# A nanobody against the high-potential iron-sulfur protein of Chromatiaceae

A proline at the start of a helix is the landmark of this site on the high-potential iron-sulfur protein, a small bacterial electron carrier. Its ring leads into a surface rich in alanine, valine and leucine, bordered by loops. Nothing here has been tested in an assay, so the structures and all effects on binding are a model's predictions.

Target: VPANAVTESDPAAVALKYHRDAASSERVAAARPGLPPEEQHCENCQFMNPDSAAADWKGCQLFPGKLINLSGWCASWTLRAG

Starting nanobody: QVQLVESGGGLVQAGASLRLSCAASGSGVSMPINAMGWYRQAPGKQRELVAAISNDGSIINYADSVKGRFTISRDRAKNMVYLQMNSLKPEDTAVYYCNFAWLSFFRLEESWGQGTQVTVSS

Computed backbone of the complex, before any changes:
Amino acid sequence: VPANAVTESDPAAVALKYHRDAASSERVAAARPGLPPEEQHCENCQFMNPDSAAADWKGCQLFPGKLINLSGWCASWTLRAG
Amino acid sequence: QVQLVESGGGLVQAGASLRLSCAASGSGVSMPINAMGWYRQAPGKQRELVAAISNDGSIINYADSVKGRFTISRDRAKNMVYLQMNSLKPEDTAVYYCNFAWLSFFRLEESWGQGTQVTVSS
């Protein structure tokens, strides 16, 4: 786990319900459009930035200076265009 | 912006209780996606999370070292967060900081209080 990974227990992560390995119940409850809940991950999120050397850990516009896991999810998940 | 003012710290004997309060104000307190928490920093140590609570109270996290002794709670109408600290130990001695995190239009933002000293004597 990178040193600058978002810490799931911090208020910032709690605010967005961010988890490194998303729980299906929160995705179902959030009802975000564009993909079935079980397919929604940071990897296909609009806010993900692929500008980190780590394979599974990338940037996120909503967490400046921090890394999220590509298998993660948060309550602001938004399907990436293109 | 969010301004935070902590209160309730002091000097107590081991085994005693204290209740910390934090008042939040400013434009960010009305944002629907937010959470609050308490951190602490002892001399020579890194700041560590003590407890966090979501806006609606549905998600609550505690550091392992305080589970069962500390309770975080929140009054959304008054924009207050509290930390009830029971069975205090000398190792709980630290400056305690309030934190407010919220989602602005562009990103998560955070504000920190000035801190309140808690000293637990043996």

Numbering runs sequentially along each chain, without an antibody scheme. The proline is target P11, and the starting binder surrounds it with A35, Y39, A52 and A101. Each trial makes one change to the parent sequence, meaning the best design up to that point.

## The helix and the loop leading into it

Trial 1, A35→W, comes out far behind in the prediction. Binder A35, in CDR1, lies against target P11, V14 and A15, whereas the tryptophan variant yields no reliable pose. Where a methyl group already reaches the helix, an indole probably has no room.

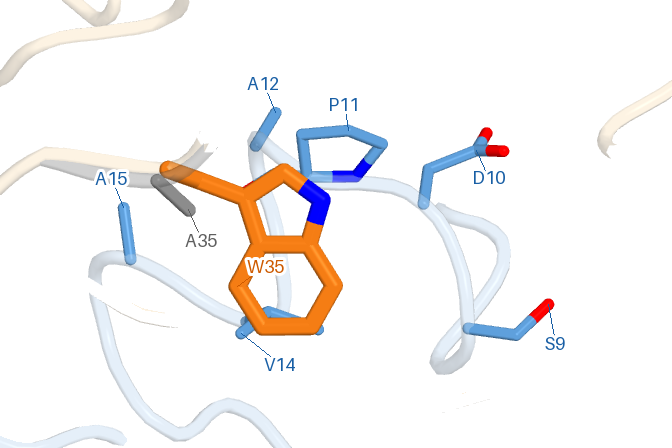
A35→W laid onto the parent's pose near target P11, V14 and A15, with the old side chain gray, the new one orange and target residues blue. The close-ups each come from a single predicted structure, whose polar contacts are dashed; the discussion ignores those that don't recur across predictions.

In trial 2, N61→S sharply reduces predicted binding. Binder N61, in CDR2, rests on target S9 and hydrogen-bonds to its backbone. Serine is also polar but may be too short to reach, and the complex can no longer be modelled with confidence.

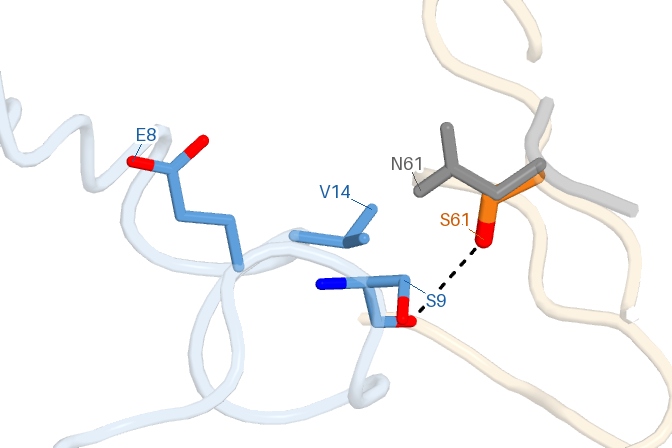
N61→S with target E8, S9 and V14.

Trial 3 tries N61→L, which also ranks far worse. Leucine is close to asparagine in size, but its side chain cannot hydrogen-bond to target S9, and again no dependable pose emerges. Together, the two substitutions suggest that this position needs both reach and a polar tip.

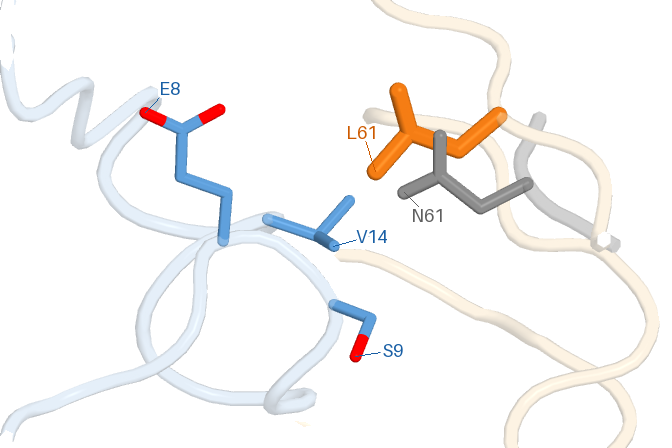
N61→L with target E8, S9 and V14.

## CDR3 and CDR1 around target A15 and L16

With L103→I, trial 4 is expected to give a much weaker binder. L103, in the binder's CDR3, only grazes target L16, L62 and S76, yet its isomer leaves the pose uncertain. Such light contacts do not explain the loss, though branching next to the backbone might disturb the loop.

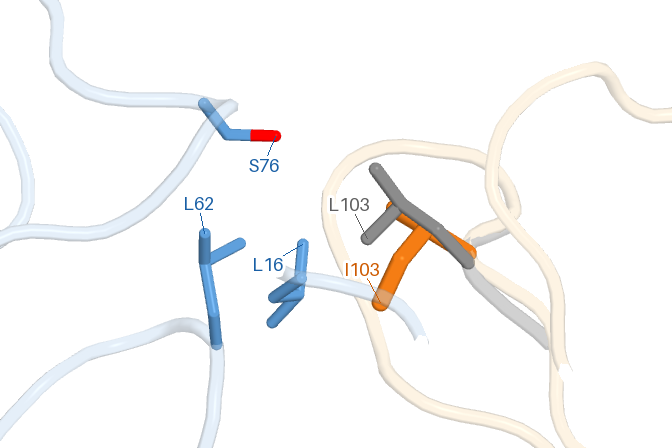
L103→I with target L16, L62 and S76.

N34→R, in trial 5, is predicted to be very damaging. Binder N34, in CDR1, just brushes target A15, and with arginine there is no trustworthy pose to inspect. That faint contact says little about why the position matters.

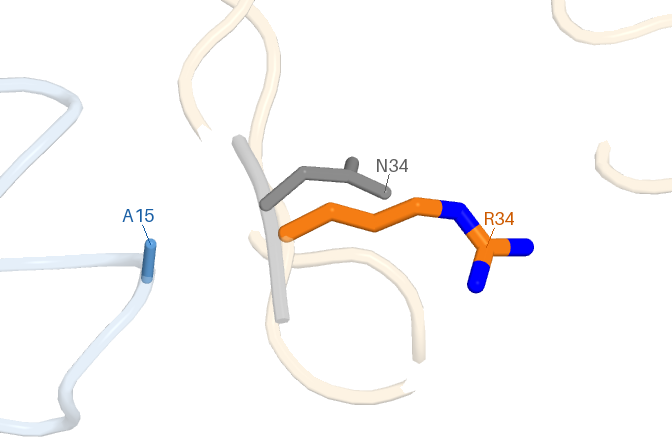
N34→R beside target A15.

Trial 6, L108→I, comes out ahead in the prediction and becomes the parent sequence. Both side chains at this CDR3 position pack against target A12, L16 and F63, and both versions keep a backbone-to-backbone hydrogen bond with target L62.

Since the partners are the same, they don't account for the gain. Isoleucine may fit this nonpolar patch more closely, or its beta branch may favor an extended backbone suited to the hydrogen bond. The same swap ranks far worse at binder position 103, so even isomers have to be judged site by site.

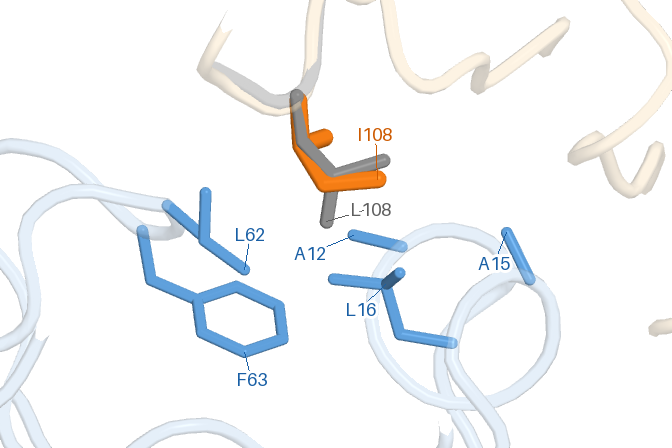
L108→I with target A12, A15, L16, L62 and F63.

## Along the helix from target K17 to P11

S58→D leaves predicted binding about the same in trial 7. Binder S58, in CDR2, has no lasting contact with the target, while aspartate forms a salt bridge with target K17. An ion pair at the rim of an interface competes with water, which may cancel its benefit. The parent keeps serine.

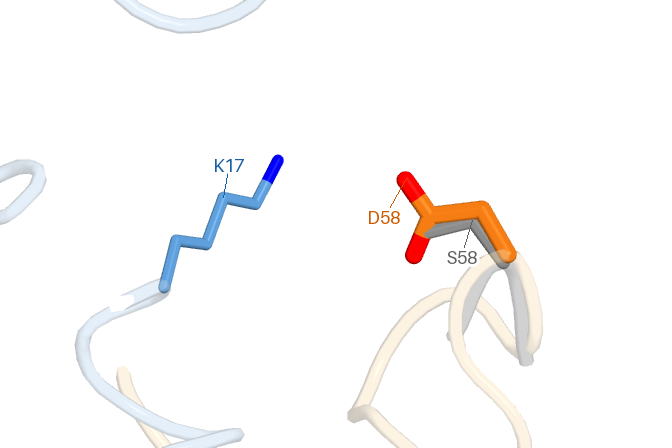
S58→D beside target K17.

Trial 8, N34→D, ranks far worse. Aspartate skims target A15 just as asparagine does, and binder L103 even gains packing against target L16, so the contacts offer no explanation. Because the two side chains are nearly the same shape, the amide itself may matter, perhaps in holding the binder's loops in place.

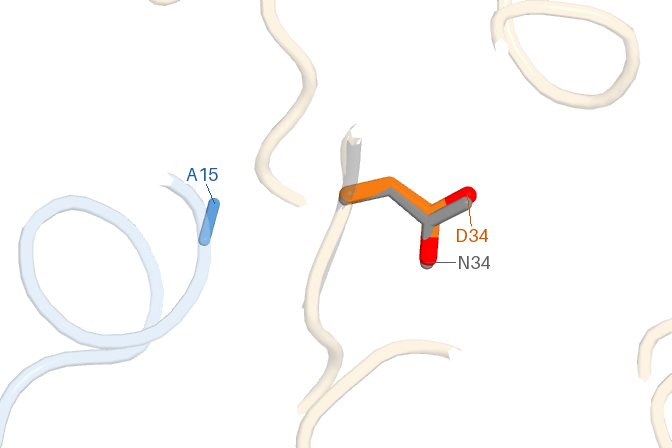
N34→D beside target A15.

Predicted binding improves with I33→D in trial 9, and this change joins I108 in the parent sequence. Binder I33, in CDR1, packs against target A15, whereas D33 lies against target L16. Elsewhere, binder L103 settles onto target L16 and binder I59 loses contact with target K17.

Aspartate is an unusual partner for leucine, and it shows no salt bridge here. The shorter side chain may let the loops sit more comfortably around target L16. The new L103 contact cannot be sufficient alone, since it also appears with N34→D.

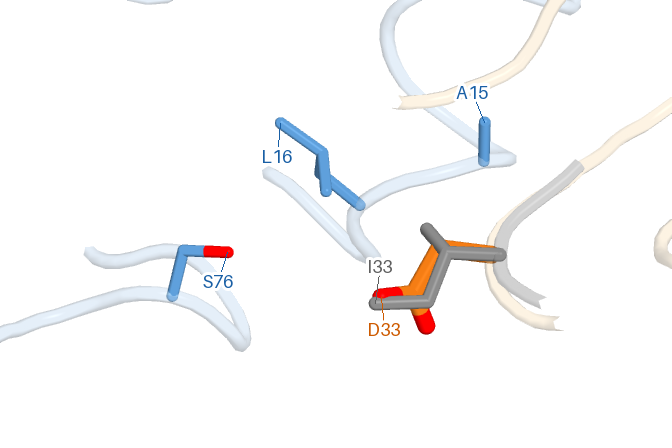
I33→D with target A15, L16 and S76.

Trial 10 makes G37→R, and the prediction puts it far behind. Binder G37 sits at the fringe of contact with target P11, and the arginine variant has no convincing pose. Glycine probably leaves space for the proline and the binder residues around it, which a long charged side chain would invade.

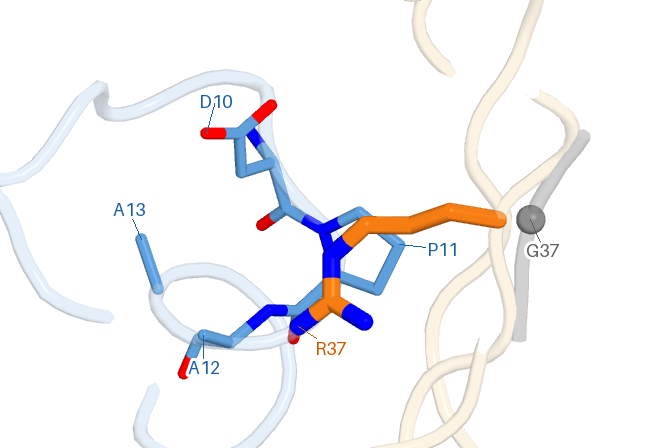
G37→R laid onto the parent's pose near target D10, P11, A12 and A13.

N34→Y is expected to make a far weaker binder in trial 11. The asparagine's light touch on target A15 gives way to an unresolved pose. Tyrosine can hydrogen-bond, but its bulky ring appears to be no substitute for a compact amide.

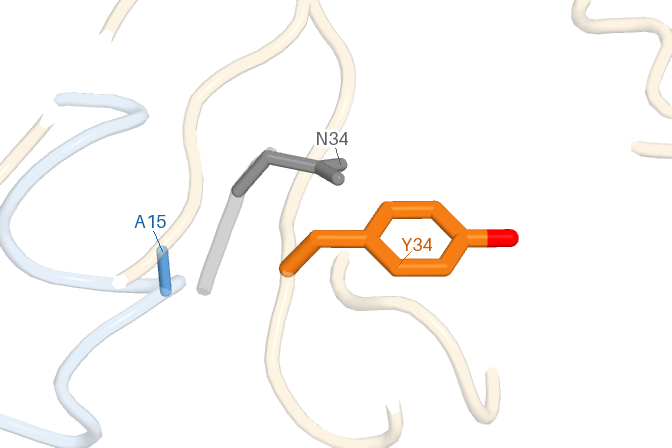
N34→Y beside target A15.

## The loop carrying target L62 and P64

In trial 12, R107→M is predicted to be tolerated, ranking about level with the parent sequence. Arginine and methionine at this CDR3 position both lie along target L62 and P64. This suggests that the long nonpolar stretch of the side chain does the work and the charge adds little. R107 stays.

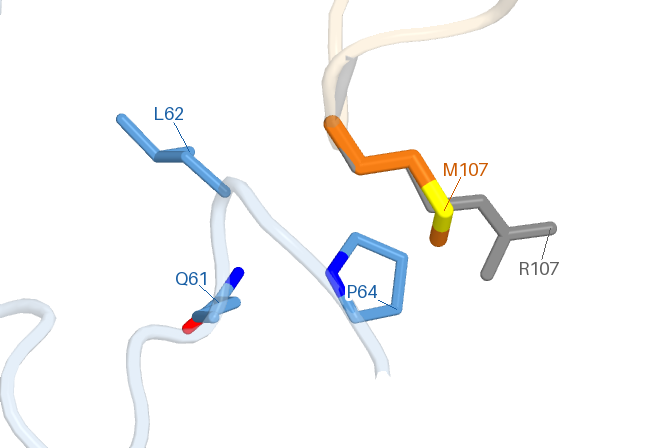
R107→M with target Q61, L62 and P64.

## The binder face opposite target A15 and P11

Trial 13, N34→I, greatly reduces predicted binding. A hydrophobic residue might seem a natural neighbor for target A15, which binder N34 hardly reaches, but the variant cannot be placed reliably on the target.

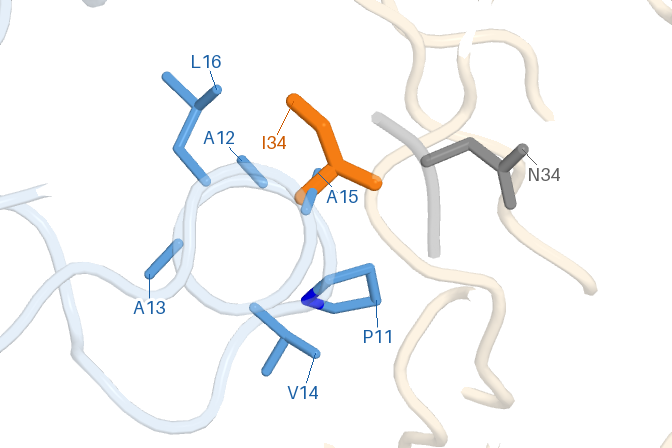
N34→I laid onto the parent's pose along target P11 through L16.

N34→L ranks far worse too, in trial 14. Leucine is nearer to asparagine in shape and lacks the beta branch, yet the marginal contact with target A15 again gives way to an uncertain pose. With positive, negative, aromatic and aliphatic replacements all faring badly, the likeliest inference is that asparagine has a structural role within the binder.

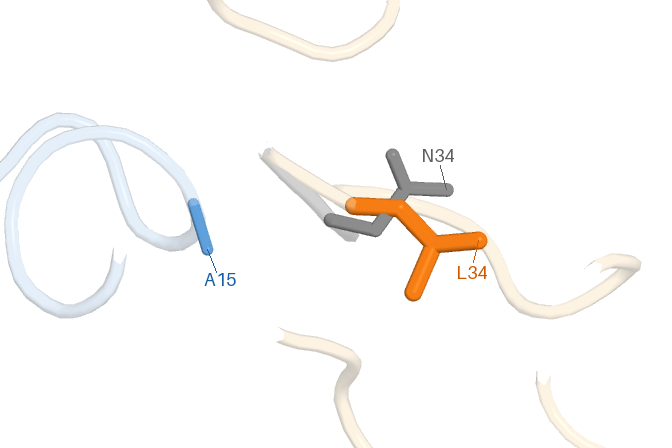
N34→L laid onto the parent's pose beside target A15.

For G37→W, trial 15 predicts severe damage. Like arginine, tryptophan leaves no credible pose when it replaces the binder glycine near target P11. One is charged and the other aromatic, so bulk is the probable common cause, although small replacements are untested.

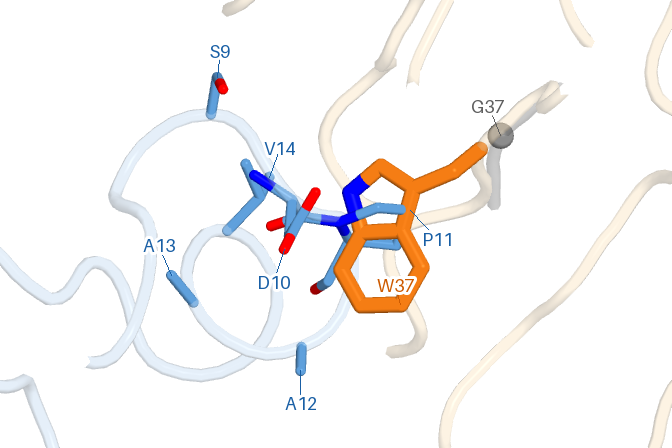
G37→W laid onto the parent's pose along target S9 through V14.

Trial 16, A52→L, falls far behind in the prediction. Leucine at this CDR2 position still packs against target P11, as alanine does. However, binder A35 and Y39 both lose the proline, and Y39 also loses its hydrogen bond to target D10. Meanwhile, target K17 gains a hydrogen bond from binder N55, a salt bridge from D56 and packing from I59.

The larger side chain seems to tilt the binder off the proline and toward the lysine. The new contacts at the rim apparently cannot repay the losses at the center, and the parent keeps alanine.

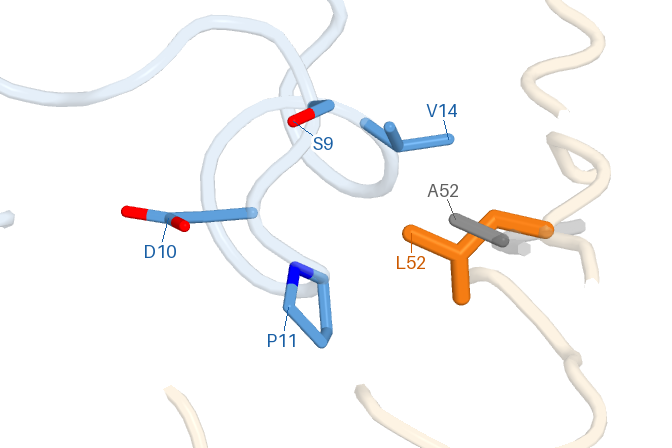
A52→L with target S9, D10, P11 and V14.

## The resulting design

The best design overall carries I33→D + L108→I. It is expected to be a much stronger binder than the starting nanobody, although its modelled interface is only moderately confident.

Final sequence: QVQLVESGGGLVQAGASLRLSCAASGSGVSMPDNAMGWYRQAPGKQRELVAAISNDGSIINYADSVKGRFTISRDRAKNMVYLQMNSLKPEDTAVYYCNFAWLSFFRIEESWGQGTQVTVSS

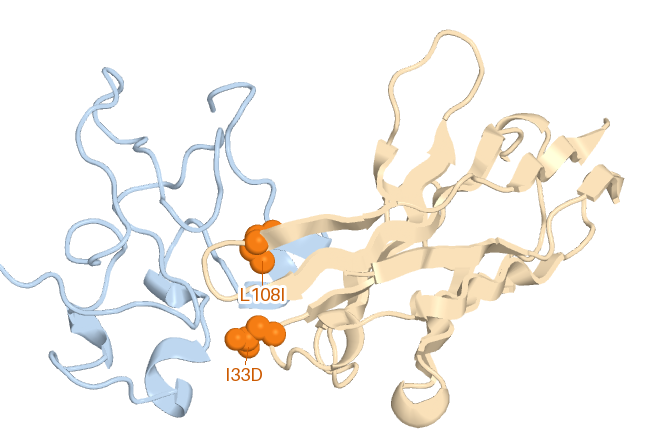
The final complex, with the target pale blue, the binder pale orange and the side chains changed from the start shown as orange spheres.

## What this target wants

The predictions favor a close-fitting cradle for target P11, with alanine at binder positions 35, 52 and 101 and glycine at 37. Every enlargement tried there, at 35, 37 and 52, ranks far worse. Polar contacts hold the adjacent target loop, with binder Y39 bonding to D10 and binder N61 to the backbone of S9. Position 61 appears to need the length and polarity of asparagine.

On the nonpolar patch formed by target A12, L16 and F63, the predictions prefer isoleucine to leucine at binder 108, with its backbone bonded to target L62. Beside target L16, they favor aspartate over isoleucine at binder 33 and leucine over isoleucine at 103. Binder 107 accepts either arginine or methionine as a long side chain across target L62 and P64.

The modelled results argue against crowding the proline, against replacing binder N34 just because its contact looks slight, and against trading central packing for salt bridges to target K17.